Substitutions in a minibinder designed against a Bacillaceae SCP2 domain protein

The target is an SCP2 sterol-binding domain-containing protein from Bacillaceae.

Target sequence: MFIVTECMELSLFLNEFNNRFVQNSHLNLLLPNQAIIVNFESNKEKVQVVLTARGLELSNRQQSPADISLGAEPQQFYELLSGKEKLQKLISRQSIICQGKFRYILLLESLFALNIKGEGEEKNA

Starting binder sequence: GKAYLKRIFINDDLIVEILAKYDKEYDDIIFLLKLIDKNGEVDPGLLPSLPANSSEEEILEKLDKLADVVKKSFGADDAEEELYIFDQPN

Predicted structure:
């Protein structure tokens, strides 16, 4: 008997998060005019996200130094990116290790708070 | 300077506030997002800013647009709103 352990993927959660932005054009007002580079890091994968007024760009490539870096297990990223838990709460509980200016933590908090995954079959926007 | 507070009554369990004010550390008009539920106020978030020299009309227009974003995010397009304008010390 084997255990399937790879069904929790950071890149999947980030792609689903980005899809909600693409499907919900009203959320474009939350995006910064100047590019902000965010690293999401787990023990299994690292994904860099560039936030601009045009949207989110996901990349596995190393870019300029990130403005903010988040380190966590995939489950914690799922809770964060689906809107089930708040960024600052996860940081205070040491469930996410965060490095970067507090201004960027606050900006990410607003993005996570308003781009949430619905509890039902379909998210209403 | 002046501060602008938009309060949005999403439902019986959730109030959302957007506070716009000049912040001298950032030298911008910052917009702070707060969610207030039955357990109290959660830690605030930051929304994209306007330049420090933005007019009152521009600030109020952005507040209205951000309020619409909030209402859509929570599925509450018909939510009631209140606007408060206050003087704040420097």
């Amino acid at each position: 008997m084997f255990i399937v352990t790879e069904c929790m993927e950071l890149s999947l959660f980030l792609n689903e998060f980005n899809n909600r932005f693409v499907q919900n054009s009203h959320l474009n007002l939350l995006l910064p005019n100047q590019a902000i580079i965010v690293n999401f890091e787990s023990n299994k994968e690292k994904v860099q996200v560039v936030l601009t007024a045009r949207g989110l760009e996901l990349s596995n490539r190393q870019q300029s130094p990130a403005d903010i870096s988040l380190g966590a297990e995939p489950q914690q990223f799922y809770e964060l990116l689906s809107g089930k838990e708040k960024l600052q709460k996860l940081i205070s509980r040491q469930s996410i290790i965060c490095q970067g200016k507090f201004r960027y933590i606050l900006l990410l908090e607003s993005l996570f708070a308003l781009n949430i995954k619905g509890e039902g079959e379909e998210k209403n926007a | 300077g002046k501060a602008y507070l938009k309060r949005i009554f999403i439902n019986d369990d959730l109030i959302v506030e957007i506070l716009a004010k000049y912040d001298k550390e950032y030298d911008d008009i910052i917009f702070l997002l707060k969610l207030i539920d039955k357990n109290g106020e959660v830690d605030p978030g930051l929304l994209p800013s306007l330049p420090a020299n933005s007019s009152e009309e521009e600030i109020l227009e952005k507040l209205d647009k951000l309020a619409d974003v909030v209402k859509k995010s929570f599925g509450a397009d018909d939510a009631e709103e209140e606007l408060y304008i206050f003087d704040q010390p420097n």

All structures and binding outcomes described here are computed, not measured.

Trial 1 introduces L46D and P48L into the starting binder, the initial template, and the pair is predicted to be severely damaging. On the fourth strand, Asp46 keeps the backbone hydrogen bonds that Leu46 makes with target Leu106 and Ser110, and adds a salt bridge to target Arg103. In the following loop, Leu48 extends the proline's contact with target Leu30 to Leu31 and Pro32. However, binder Pro44 loses its hydrogen bond to target Gln88, and binder Val70 leaves target Leu114. A carboxylate beside Leu106 may cost more than the salt bridge returns, although the two substitutions cannot be separated.

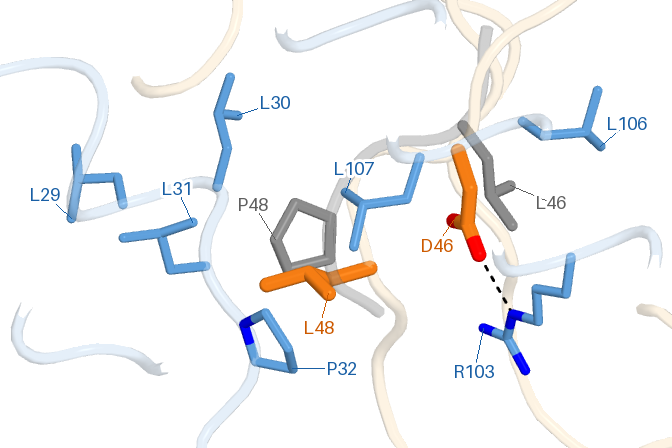
L46D and P48L near target Leu30, Arg103 and Leu106, with old side chains in gray, new ones in orange and target residues in blue. Throughout, dashed lines are the polar contacts of just the one model drawn; some don't hold up in repeat predictions, and the text doesn't count them.

In trial 2, Y26A with L35N ranks far lower than the template. Binder Tyr26 lies in a loop against target Arg103, while Leu35, on the third strand, only grazes target Lys86. The variant has no reliable binding pose. Loss of the aromatic ring beside the arginine is a plausible cause, as is a polar residue weakening the binder's sheet.

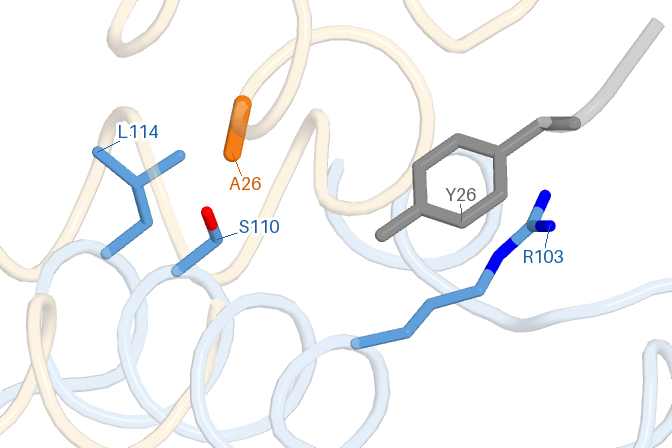
Y26A with target Arg103, Ser110 and Leu114, the variant overlaid on the template's pose.

Trial 3 combines L46D with S73Y and comes out far behind in the prediction. In the template, Ser73 of the binder's helix rests on target Leu114 and hydrogen bonds to its backbone. The variant cannot be placed with confidence. Tyrosine may be too large for this close approach, but Asp46 could also be responsible.

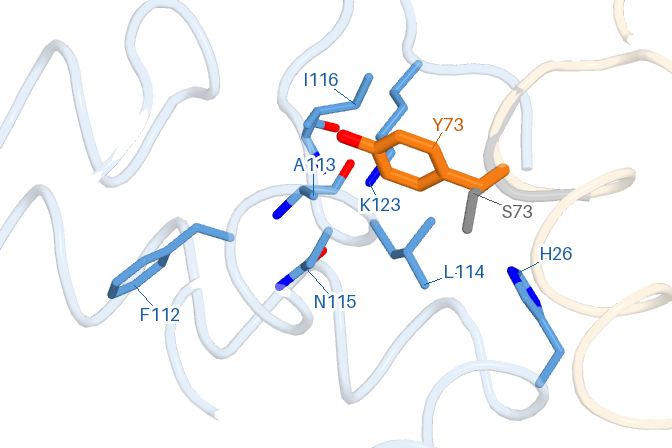
S73Y near target His26, Leu114 and Ile116, superposed on the template's pose.

The single substitution F74I, in trial 4, is greatly inferior by the score. Binder Phe74 packs against target Ile116, and with isoleucine the binding mode becomes uncertain. Both side chains are hydrophobic, so the shorter, β-branched one probably lacks the reach or shape needed here.

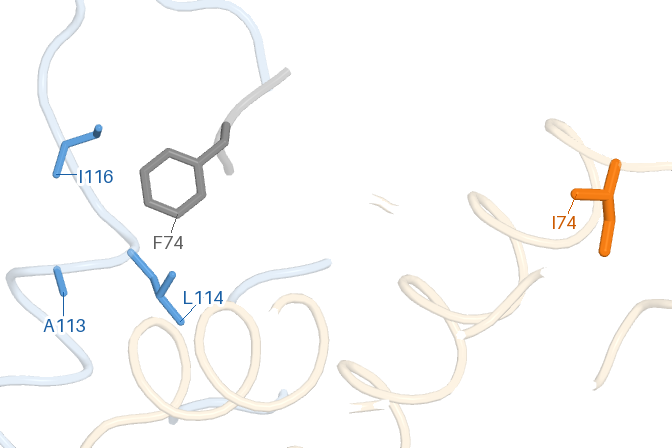
F74I beside target Ala113, Leu114 and Ile116, laid onto the template's pose.

Trial 5, S73G, is predicted to be highly damaging. Glycine removes the hydroxyl available for bonding to the backbone of target Leu114, and no dependable complex emerges. Since glycine cannot crowd its neighbours, the likely costs are the lost interaction and a less stable binder helix.

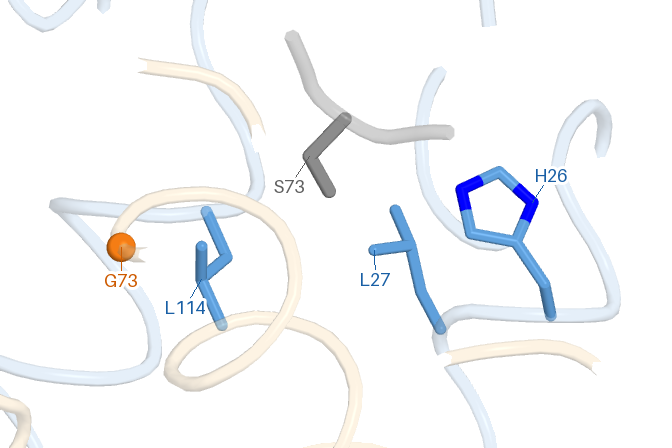
S73G with target His26, Leu27 and Leu114, overlaid on the template's pose.

F74M ranks far lower in trial 6. Methionine is long and flexible, yet replacing the binder ring that meets target Ile116 again leaves the pose unresolved. Together with the isoleucine result, this suggests that the position needs the broad, rigid surface of phenylalanine and that hydrophobicity alone is insufficient.

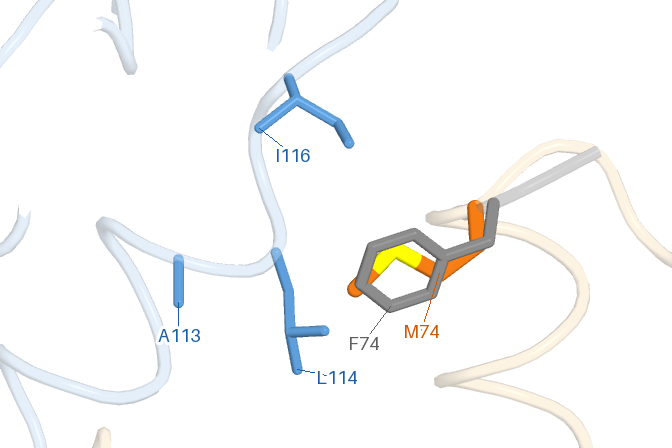
F74M beside target Ala113, Leu114 and Ile116.

In trial 7, K72A falls well behind the template in the prediction. Lys72, on the binder's helix, lies against target His26, and the alanine variant has no well-defined placement. Alanine generally suits a helix, so the penalty more likely reflects loss of the lysine's long aliphatic stem or its charge.

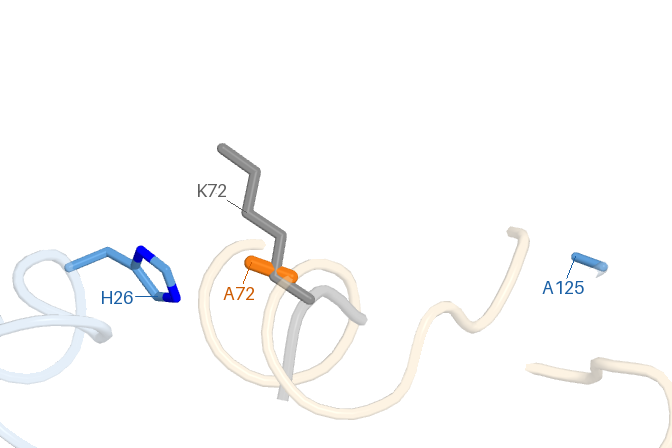
K72A with target His26 and Ala125.

Trial 8 tests L46K, which is far inferior by the score. Binder Lys46 retains the backbone hydrogen bonds to target Leu106 and Ser110 and still touches Leu106, but it brings a positive charge close to target Arg103. New contacts from binder Val69 to target Leu27 and from binder Ser73 to target His26 do not compensate. Repulsion probably contributes. Since both variants carrying Asp46 also fare badly, the broader inference is that this position favors a nonpolar side chain.

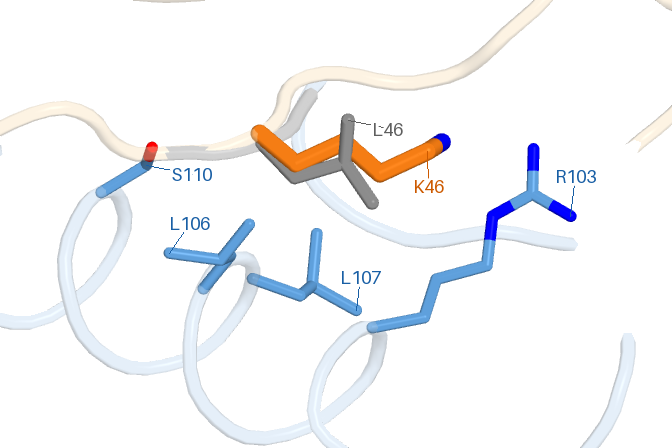
L46K among target Arg103, Leu106, Leu107 and Ser110.

L47W and P48Y, paired in trial 9, are predicted to be tolerated, ranking about level with the template, and are not adopted. In this binder loop, Trp47 contacts target Leu107 where Leu47 contacted Ser110. Tyr48 only brushes target Leu29 through Pro32, whereas proline sat against Leu30. Binder Ser73 also gains hydrogen bonding to target His26. The loop appears able to hold large rings, but here they seem mainly to trade one contact for another.

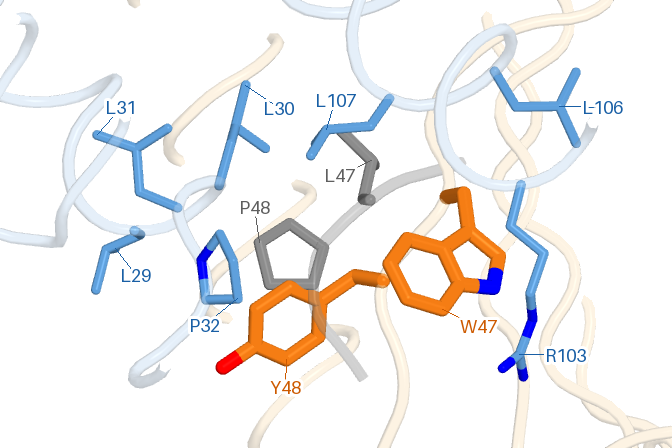
L47W and P48Y with target Leu29 to Pro32, Arg103, Leu106 and Leu107.

Trial 10 makes D28L and L47Q, and the variant ranks much lower. On the binder's third strand, Leu28 cannot form the salt bridge that Asp28 makes with target Arg103, and it scarcely reaches that residue. Gln47 replaces the leucine's packing on target Ser110 with a hydrogen bond. The lost charge pair and an amide placed near target leucines could each explain the decline.

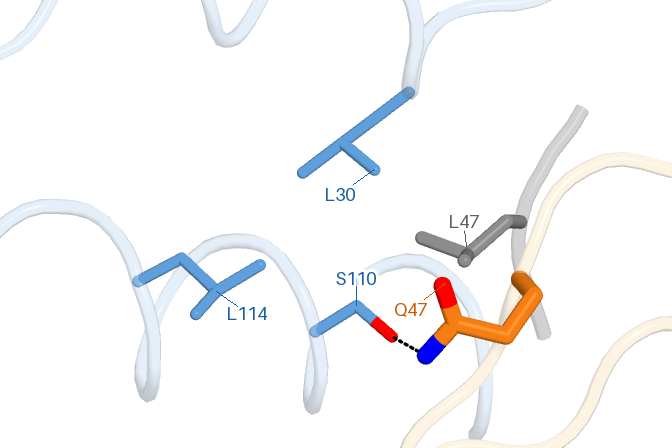
L47Q with target Leu30, Ser110 and Leu114.

S73W, in trial 11, is predicted to be very damaging. With an indole in place of the serine that bonds to the backbone of target Leu114, the binder finds no convincing pose. Variants with glycine, tyrosine and tryptophan here all do poorly, which suggests a need for both small size and a well-placed hydroxyl.

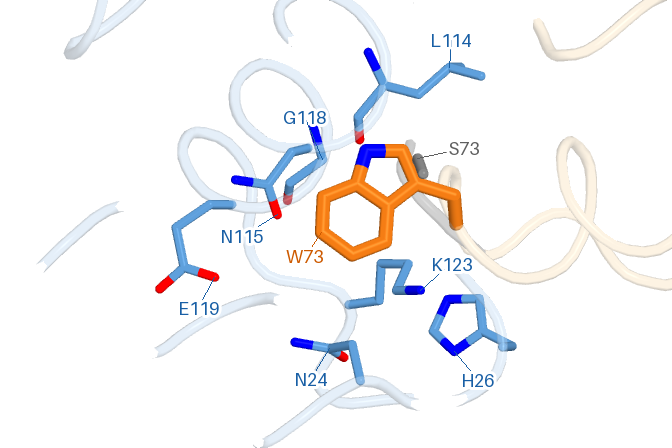
S73W near target His26, Leu114 and Asn115.

In trial 12, S49P comes out ahead in the prediction and becomes the template. Both serine and proline at this binder loop position make only marginal contact with target Arg103, so the contacts do not explain the gain. Proline restricts the backbone and may steady the loop that carries binder Leu47 and Pro48.

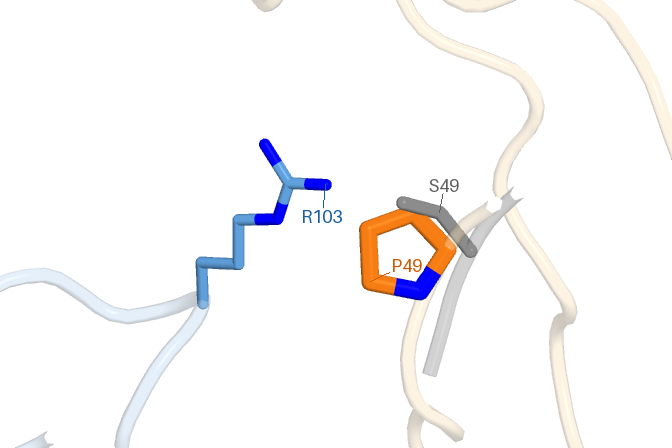
S49P beside target Arg103.

Trial 13 adds L35Q, which ranks far below the new template. Binder Leu35 lightly touches target Ala113, and Gln35 is similarly peripheral, skimming Lys86 and Ala113. Elsewhere, binder Phe74 loses a contact that it makes with target Leu114 in this template. The leucine may support the binder's own packing and thereby position its helix, which would also fit the poor result with asparagine in trial 2.

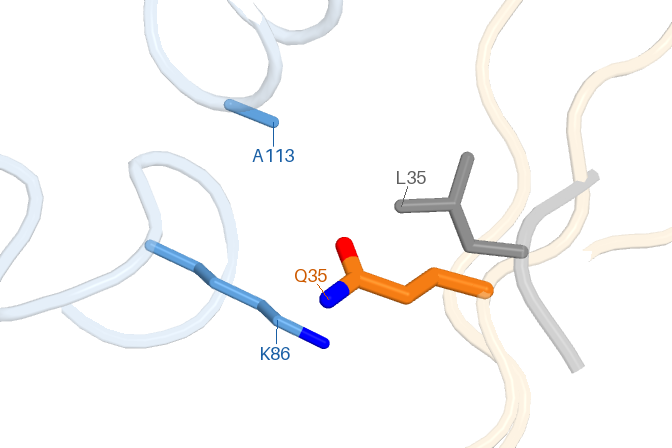
L35Q with target Lys86 and Ala113.

F9P with L47F is predicted to be advantageous in trial 14, and both substitutions enter the template. Position 9, on the binder's first strand, has no persistent target contact before or after. Leu47 is by now only loosely in touch with target Leu30, Ser110 and Leu114, whereas Phe47 packs against all of them. Binder Asp23 also gains a salt bridge to target Arg103. Better filling of this largely nonpolar patch is the simplest interpretation, though neither substitution is tested alone.

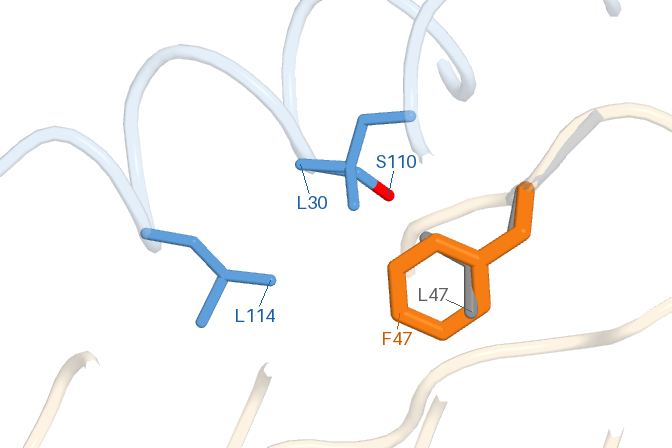
L47F among target Leu30, Ser110 and Leu114.

Trial 15 combines G45R and F47W and is far inferior by the score. Binder Gly45, on the fourth strand, lies just within reach of target Leu106 and Ser110, and Phe47 sits on target Leu30, Ser110 and Leu114. Enlarging both leaves no trustworthy pose. Tryptophan at position 47 is tolerated in trial 9, which casts suspicion on crowding by the arginine, but the template and the accompanying substitution differ.

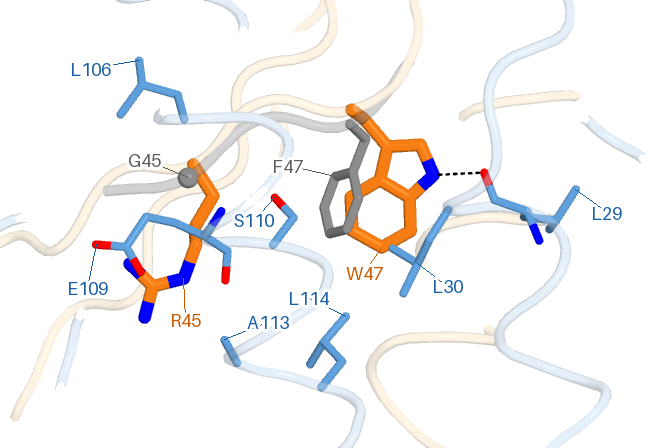
G45R and F47W near target Leu30, Leu106, Ser110 and Leu114.

D23I ranks lower in trial 16. Asp23, on the binder's second strand, forms a salt bridge with target Arg103, while Ile23 makes no lasting target contact. The charge pair therefore appears useful, although the penalty for removing it is smaller than those of the preceding unfavorable trials.

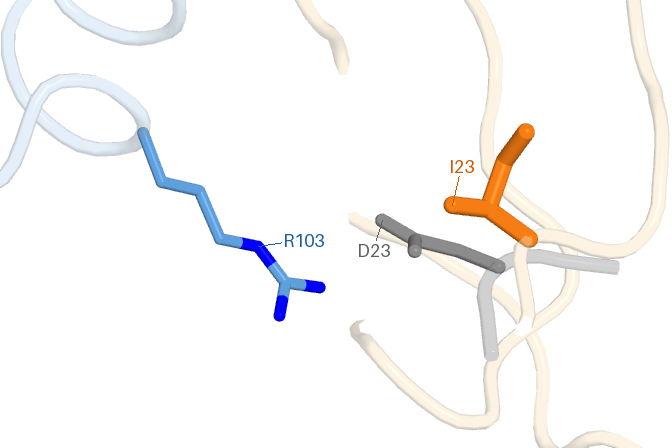
D23I beside target Arg103.

In trial 17, Y26L with P49G comes out far behind in the prediction. The binder gives up the tyrosine ring lying on target Arg103 and the proline at that residue's margin, and its placement becomes unreliable. Leucine cannot stack against a guanidinium group as a ring can, and glycine probably loosens the loop. As in trial 2, the contribution of Tyr26 is not isolated.

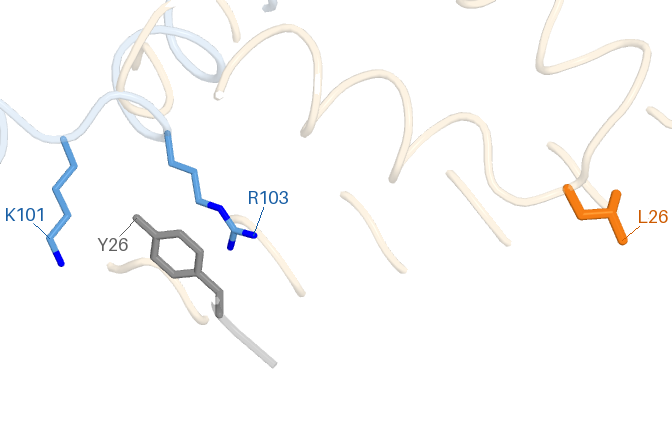
Y26L with target Lys101 and Arg103, superposed on the template's pose.

Trial 18 introduces D43L and P44S, which together are superior by the score and are retained. On the binder's fourth strand, Asp43 contacts target Lys86, and Leu43 extends this packing to Glu109 and Ala113. Ser44 keeps the backbone hydrogen bond to target Gln88 but gives up the proline's contact with target Leu106. Leucine may suit the alanine and the aliphatic stems of the charged residues, and it removes a negative charge near Glu109. The credit cannot be divided between the two substitutions.

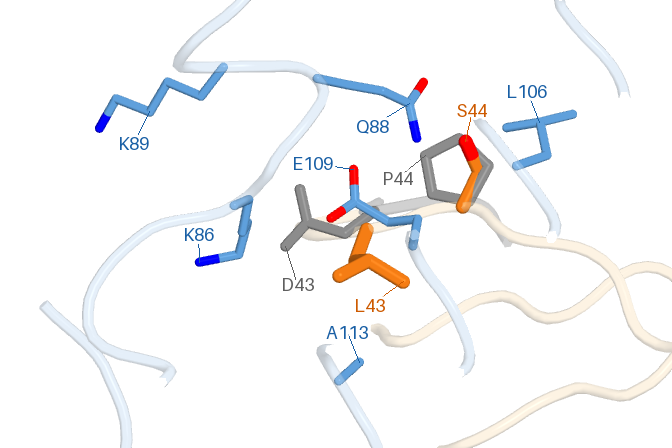
D43L and P44S with target Lys86, Gln88, Leu106, Glu109 and Ala113.

The trial 18 variant is the best design overall. It carries F9P, D43L, P44S, L47F and S49P, ranks far higher than the starting binder and has a confidently predicted interface.

Final binder sequence: GKAYLKRIPINDDLIVEILAKYDKEYDDIIFLLKLIDKNGEVLSGLFPPLPANSSEEEILEKLDKLADVVKKSFGADDAEEELYIFDQPN

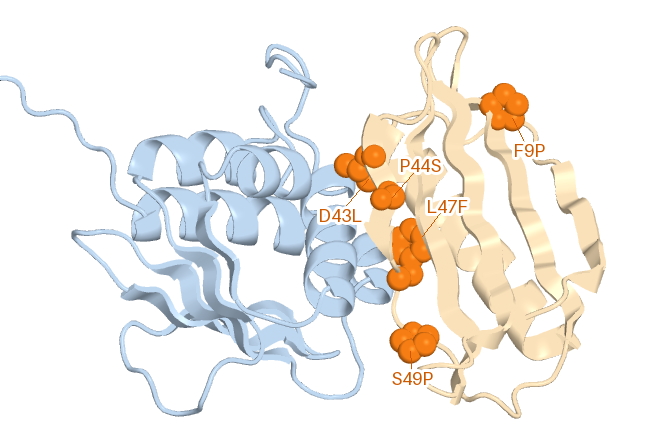
The final complex, with the target in pale blue, the binder in pale orange and side chains that differ from the start as orange spheres.

The predictions favor a binder that covers the target's nonpolar helical surface with closely fitted side chains. On the binder's helix, Leu66, Val69 and Val70 cover target Leu29 and Leu114, with Val69 and the long Lys72 against target His26. Position 73 is best served by serine, bonded to the backbone of target Leu114, and position 74 by phenylalanine, against target Leu114 and Ile116.

Along the binder's fourth strand, the favored arrangement has backbone hydrogen bonds from position 44 to target Gln88 and from position 46 to target Leu106 and Ser110, with leucines at 43 and 46 and probably little bulk at 45. Binder Leu33 also lies on target Ser110. The following loop does best with Phe47 and Pro48 over target Leu30 and its neighbours, followed by Pro49. Around target Arg103, the preferred binder residues are acidic at 23 and 28 and aromatic at 26, although only Asp23 is tested alone.

The predictions disfavor a charge at binder position 46, glycine or a large ring at 73, aliphatic replacements for Phe74, alanine at 72 and polar residues at 35. An added salt bridge or hydrogen bond is not in itself a sign of stronger predicted binding, particularly when it replaces a nonpolar side chain.